# Side-chain swaps in a minibinder against a cupin domain protein

The target was a cupin type-2 domain-containing protein from Actinomycetes.

Target sequence: MEDMNIPVNSPDTFGPADNESTAGMSTVRVLADAPAANPDRNVPAVSRLFQGDHANIIAFNFLPGQQLQDHKAAHPIIVQALRGTLDFTCGDETVRLEPGVAVHLPAYVIHRVDCPEDASADGNVLMLTMLTAEKV

Starting binder sequence: SLSLEERIKIIQKMFEQFMKENPELKGGDLALSFQHEMRKVKDGELETEVYYKDGKYRVIVRKAQQ

Structure prediction before any mutation:
């Protein structure tokens, strides 16, 4: 399979950030500010919540059956499900994401996320932290 | 005629330019939807025609016939 057909996401893929880092502490309220789920699509709702020093925080809200098909990130990532249930697949391994589980991947490693059909109908929130070299 | 690979590259560039020109749109949601639809183009579920007219590339998208 040719890699050119696999999307590569950076923080800019998700549009402008809702908030940017300051000289001091920045607070990101991921569950409160996560986008509303959208039942009319095959993909989750997404919002770039925070553009900060060496990190960007993106929130996704999935409904059962929605998916992010095979893709890569241009930066190393940490992903966590803050609410609900998601399946995170890399290669032949699938990890069930639920609160308390975190997954790390290096940049450019192909992965996918699927919201199982038995997941919460009220929404399943994924927090994506992209570990960037500087404010991106 | 353009290969599938060449058509995909052109369509991706057109989408990127469209988003630059329309910053008021919810770019993240559109980007995810675009990626999803481009997978259908790659898998043959959607057919595309890409042609050049009046100094611009143009794209026609339709469902593949059974």
């Amino acid at each position: 399979m040719e890699d050119m057909n696999i999307p590569v996401n950076s923080p800019d893929t998700f549009g402008p950030a809702d908030n940017e880092s300051t000289a001091g502490m920045s607070t990101v309220r991921v569950l409160a500010d996560a986008p509303a789920a959208n039942p009319d699509r095959n993909v989750p709702a997404v919002s770039r919540l925070f553009q900060g020093d060496h990190a960007n925080i993106i929130a996704f809200n999935f409904l059962p059956g929605q998916q992010l098909q095979d893709h890569k990130a241009a930066h190393p990532i940490i992903v966590q499900a803050l609410r609900g249930t998601l399946d995170f697949t890399c290669g032949d391994e699938t990890v069930r994401l639920e609160p308390g589980v975190a997954v790390h991947l290096p940049a450019y490693v192909i992965h996918r996320v699927d919201c199982p059909e038995d997941a919460s109908a009220d929404g399943n929130v994924l927090m994506l932290t992209m570990l960037t070299a500087e404010k991106v | 005629s353009l290969s599938l690979e060449e058509r995909i590259k052109i369509i991706q560039k057109m989408f990127e330019q469209f988003m630059k020109e329309n910053p008021e749109l919810k770019g993240g949601d559109l980007a995810l939807s675009f990626q999803h639809e481009m997978r259908k183009v790659k898998d043959g579920e959607l057919e595309t025609e890409v042609y050049y007219k009046d100094g611009k590339y143009r794209v026609i998208v339709r469902k593949a016939q059974q």

All structures and binding effects were computed rather than measured, and may be mistaken.

## 1. G28W and D29G

The predicted binding outcome for G28W with D29G, relative to the starting design, was a loss. In binder helix 2, G28 had grazed target T13, F14, G15 and V46, while D29 had lain against target R41 and hydrogen-bonded to the V46 backbone. The mutant could not be placed reliably; added bulk or the missing carboxylate may have been responsible.

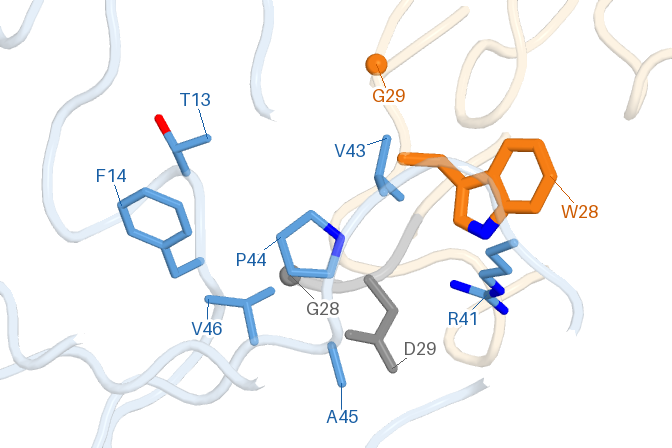
G28W and D29G overlaid on the earlier pose near target F14, R41 and V46, with old side chains gray, new ones orange and target residues blue. Only one of the repeated predictions is pictured each time, with dashes for its possible hydrogen bonds; the description keeps to bonds found in a majority of the models.

## 2. D29M and L32Y

Under D29M and L32Y, modelled binding was worse. Binder L32, in helix 2, had nestled among target V43, P44, V46, F60 and L68. No dependable pose emerged. Tyrosine may have been too large or polar for that hydrophobic patch, and methionine lacked aspartate's hydrogen-bonding carboxylate.

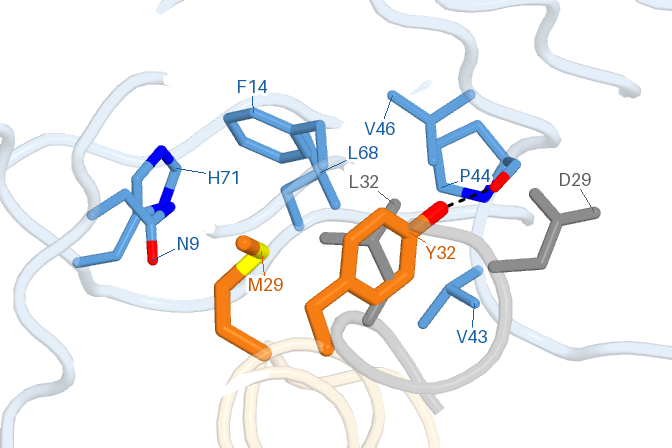
D29M and L32Y with target V43, P44, V46 and L68.

## 3. D29N

The result for D29N was poorer predicted binding, with an uncertain pose. Asparagine preserved the size of aspartate but removed its charge, suggesting that a negative group mattered beside target R41 and the V46 backbone.

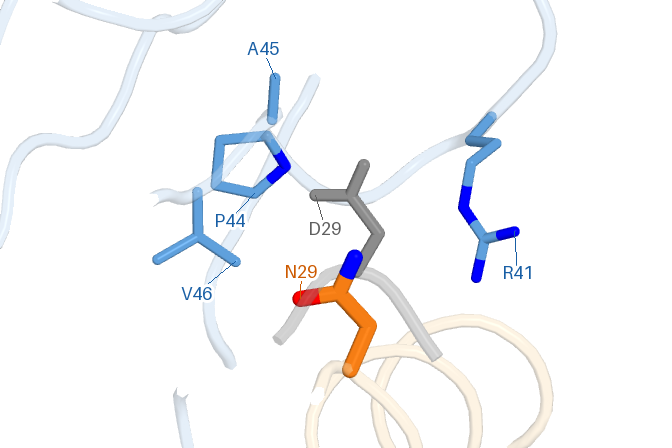
D29N with target R41, P44, A45 and V46.

## 4. R39H and T48S

Against the starting design, the computed outcome for R39H with T48S was a gain. Binder R39, in helix 2, had rested against target Q69; histidine kept that contact, reached target D70 and hydrogen-bonded to its backbone. Binder I8 also met target N5. Position 48, in strand 1, had no persistent contact before or after, though neither swap was tested alone. This mutant became the working design.

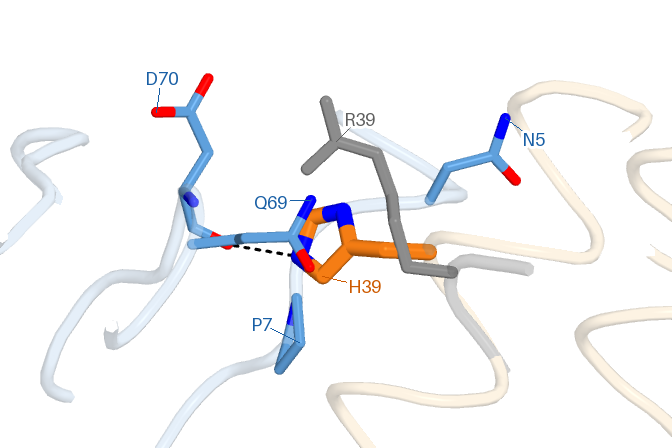
R39H with target Q69 and D70.

## 5. Q12E and H39Q

With Q12E and H39Q, predicted binding was far worse. Binder Q12, in helix 1, had made no lasting contact, whereas H39 had engaged target Q69 and D70. Removal of the imidazole ring was a plausible cause, but there was no reliable pose to confirm it.

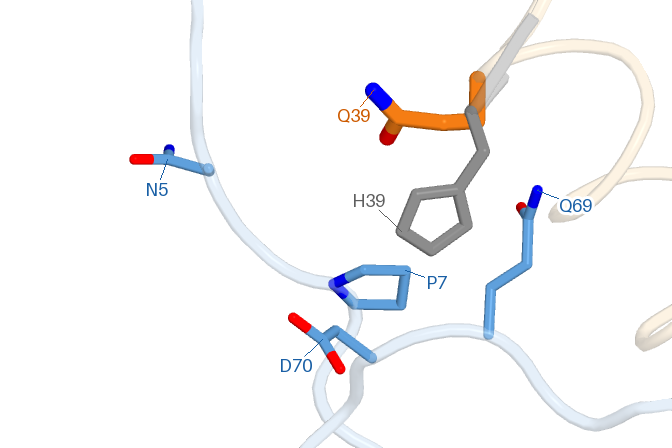
H39Q with target Q69 and D70.

## 6. D29H and Q35Y

The net effect of D29H and Q35Y was much poorer modelled binding. In the working design, D29 formed a salt bridge with target R41, and Q35, also in helix 2, touched target P7 and hydrogen-bonded to N9. Aromatic rings could have disrupted either polar interaction, although the mutant's placement was unresolved.

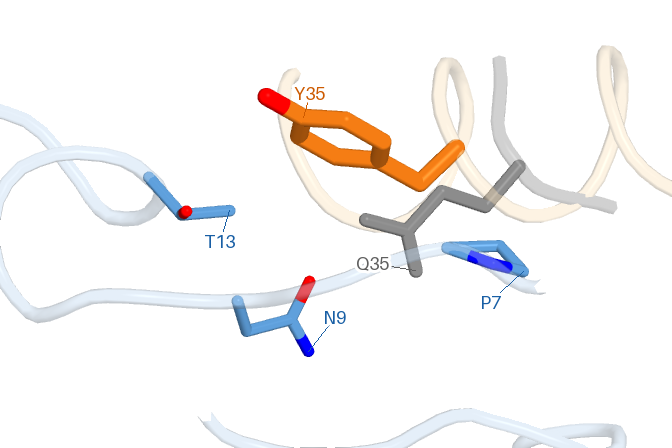
Q35Y with target P7, N9 and T13.

## 7. E24K

Compared with the working design, E24K gave a predicted gain. Neither side chain at this binder loop position contacted the target steadily, but the pose moved. Binder A31, H36 and M38 gained packing against target T13, Q69 and N5, respectively. Binder E5 and I8 left target M4 and N5, and the D29 backbone lost its hydrogen bond to target R41. The charge reversal presumably acted indirectly, and the swap was carried forward.

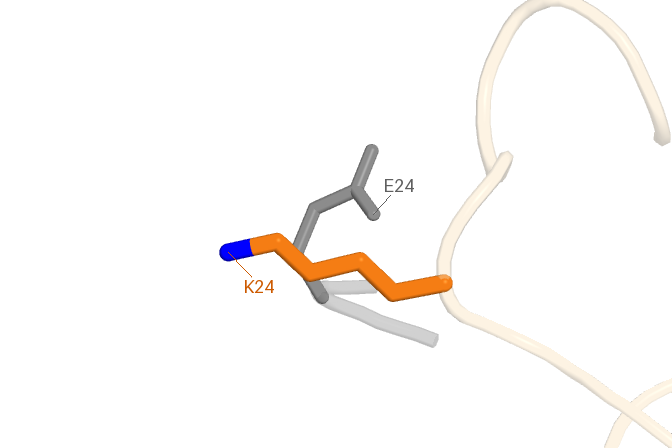
E24K, with the old binder overlaid on the new pose and no target residue near enough to draw.

## 8. Q35I and Y51F

Under Q35I and Y51F, binding was expected to be worse. Binder I35 still touched target P7 but lost the hydrogen bond to N9. In strand 1, F51 lay against target D12 as tyrosine had. The missing amide offered the clearer explanation, although the missing hydroxyl could also have mattered.

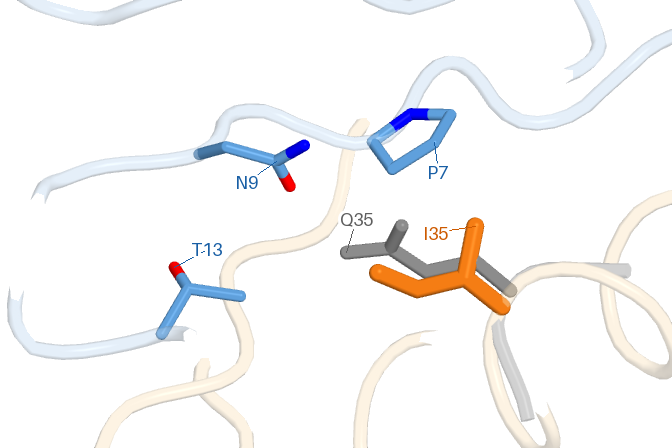
Q35I with target P7, N9 and T13.

## 9. L46A and V50A

The result for L46A with V50A was much poorer predicted binding. In binder strand 1, L46 had only skimmed target M4, N5 and I6. A46 gained a backbone hydrogen bond to N5, and A50 retained the one to target T13. However, binder A31 and H36 lost packing against target T13 and Q69, even as H36 bonded to N42. Alanine, a poor strand former, may have weakened support for the interface.

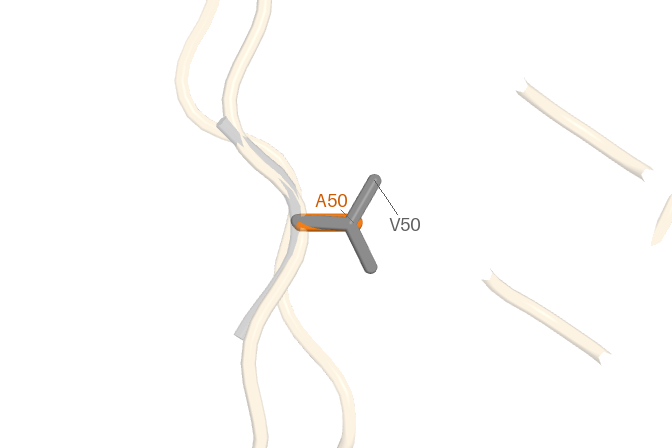
V50A, with no target residue near enough to draw.

## 10. D43H

The computed outcome for D43H, set against the working design, was a loss. The backbone of binder loop residue D43 had hydrogen-bonded to that of target D3, whereas histidine merely brushed target M4 and N5. Backbone pairing also vanished between binder V41 and target N5, and appeared between binder L46 and target I6. Aspartate may have favored a loop shape suited to the earlier pairing.

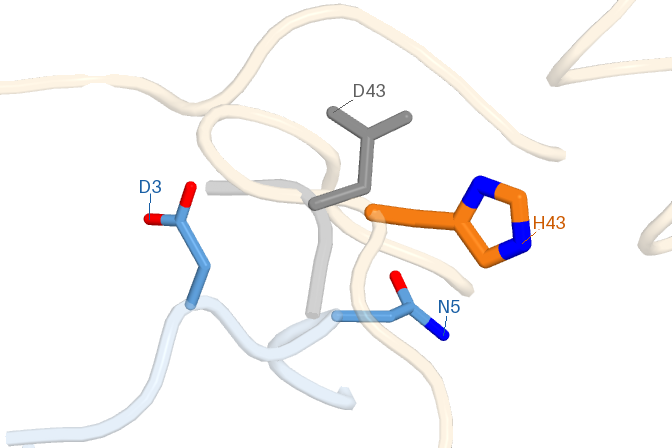
D43H with target D3 and N5.

## 11. G28Y and E47S

With G28Y and E47S, modelled binding was far worse. Binder G28 had shared a backbone hydrogen bond with target F14, and E47, in strand 1, had touched target V8 and formed a salt bridge with K72. No trustworthy pose was obtained. Tyrosine may have blocked the close backbone approach, while serine offered no charge to K72.

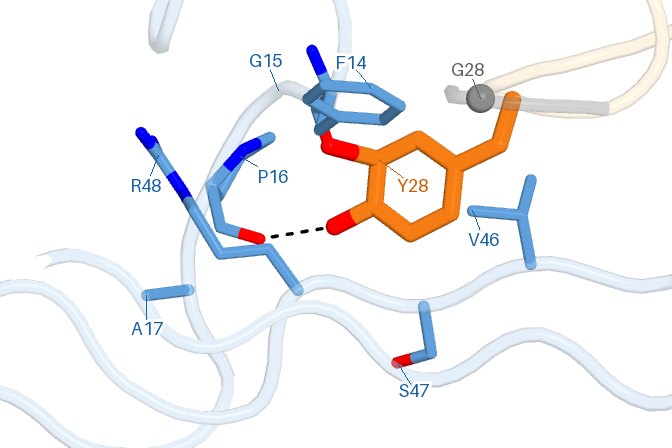
G28Y with target F14, G15, P16 and V46.

## 12. G28I and D43F

Overall, G28I with D43F gave much poorer computed binding. Binder I28 pressed against target F14 and V46 but lost the backbone bond to F14, and F43 lost the one to target D3. Hydrogen bonds from binder D29 to target V46 and binder V41 to target N5 also disappeared. New bonds from binder L46 and S48 apparently could not compensate.

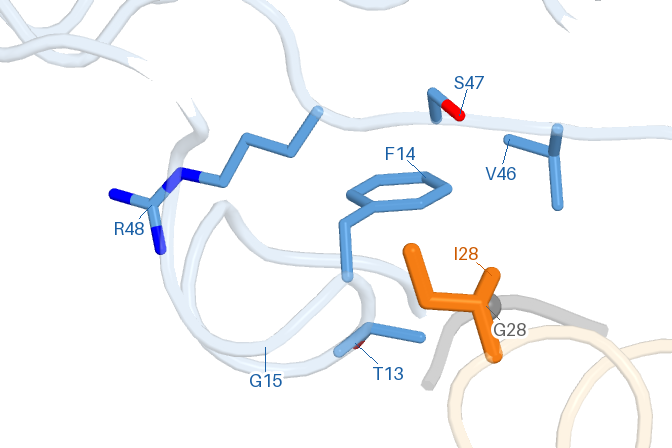
G28I with target F14, G15 and V46.

## 13. H39Q and S48T

Relative to the working design, the predicted outcome for H39Q with S48T was a large loss. The pose changed, and binder Q39 kept target Q69 but lost M4 and D70. Binder S48, by this stage paired through its backbone with target V8, gave way to a threonine without stable contact. Both mutants carrying H39Q fared badly, consistent with a preference for histidine, though neither isolated it.

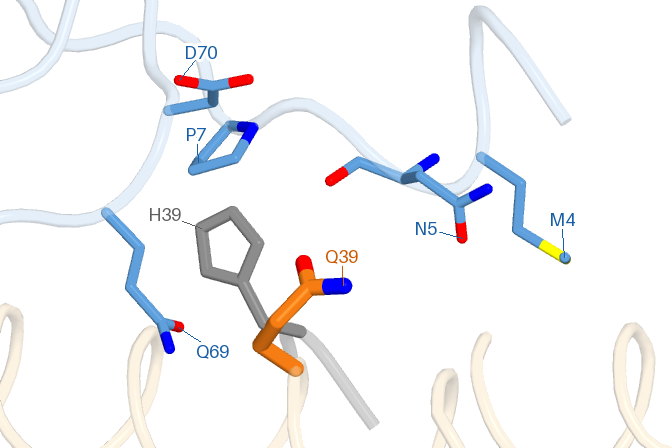
H39Q with target M4, Q69 and D70.

## 14. L25W and E47R

Under L25W and E47R, expected binding was far worse. Binder loop residue L25 had lightly touched target R41, and E47 had engaged target V8 and K72; neither replacement held a contact. The binder shifted, losing the packing that had arrived with E24K. Repulsion between arginine and K72 may have contributed.

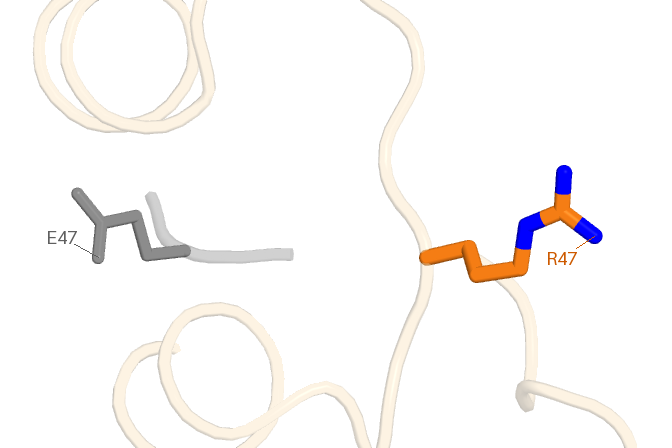
E47R, with the old binder overlaid on the new pose and no target residue within drawing range.

## 15. G28R and E49R

The net effect of G28R and E49R was much poorer predicted binding, without a credible pose. Binder E49, in strand 1, had contacted target V8 and hydrogen-bonded to S10. Long cationic side chains could have disturbed that bond or crowded the backbone of target F14 beside binder position 28.

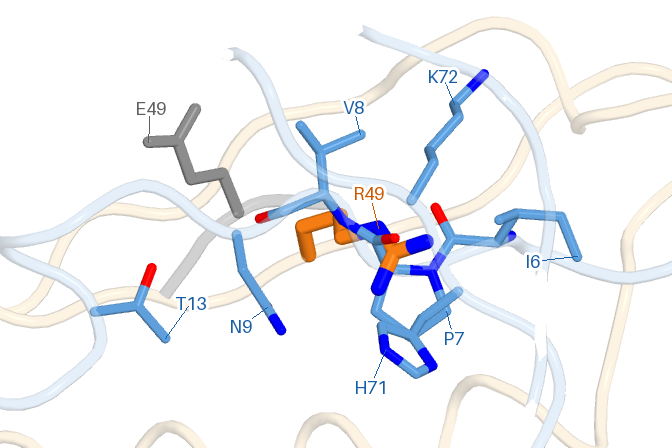
E49R overlaid on the earlier pose near target V8, N9 and K72.

## 16. D29W

For D29W, the modelled outcome against the working design was a large loss. Tryptophan still leaned on target R41, but the salt bridge and the hydrogen bond to target V46 were gone. The pose moved, and binder A31, H36 and M38 lost packing. Bulk apparently could not substitute for the carboxylate, in keeping with the other swaps here.

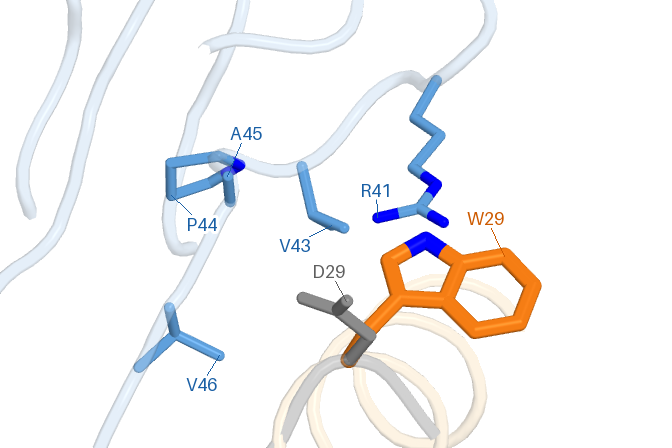
D29W with target R41, V43 and V46.

## 17. A31L and V50I

With A31L and V50I, computed binding was far worse. Binder L31, in helix 2, still touched target T13, and the I50 backbone still hydrogen-bonded to it. Both side chains grew, but the unchanged contacts did not explain the loss.

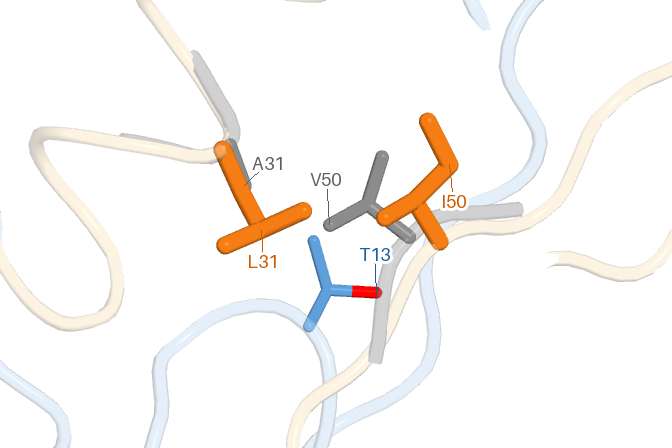
A31L and V50I with target T13.

## 18. Q12E and Y57M

The result for Q12E with Y57M was improved predicted binding. Binder position 12 remained without steady contact. In strand 2, Y57 had also lacked one, and methionine only grazed target D12, T13 and G15. These faint contacts did not account for the gain or distinguish between the swaps, and both were kept.

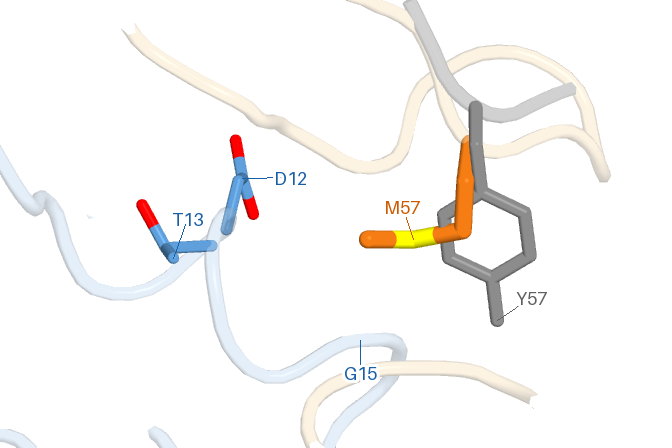
Y57M with target D12, T13 and G15.

## Final design and predicted preferences

Mutant 18 was the best overall, combining Q12E, E24K, R39H, T48S and Y57M. It was predicted to bind far better than the starting design, in a confidently modelled pose.

Final binder sequence: SLSLEERIKIIEKMFEQFMKENPKLKGGDLALSFQHEMHKVKDGELESEVYYKDGKMRVIVRKAQQ

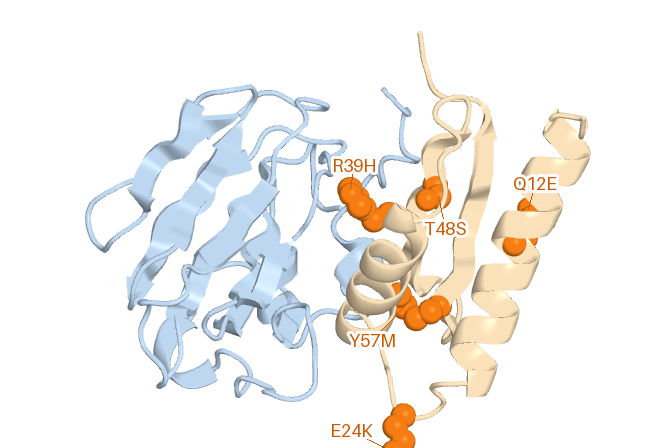
The final complex, with the target pale blue, the binder pale orange and side chains differing from the start as orange spheres.

In binder helix 2, the predictions favored glycine at 28 against the target F14 backbone, aspartate at 29 beside target R41, and leucine at 32 among target V43, V46, F60 and L68. They also favored a small alanine at 31, an amide at 35 for target N9, and histidine at 39, which joined binder H36 against target Q69, although its D70 bond was absent from the final model.

Binder residues 41 to 52 followed the target's N-terminal segment, largely through backbone hydrogen bonds. Here the favored set was aspartate at 43, leucine at 46, serine at 48, valine at 50, and glutamates at 47 and 49 for target K72 and S10. Away from direct contact, lysine was preferred to glutamate at binder position 24.

The predictions argued against bulk at 28, replacing the aspartates at 29 and 43, positive charge at 47 or 49, and trimming 46 and 50 together to alanine. Only the preferences at 24, 29 and 43 rested on single swaps; the others were inferred from paired swaps and modelled contacts.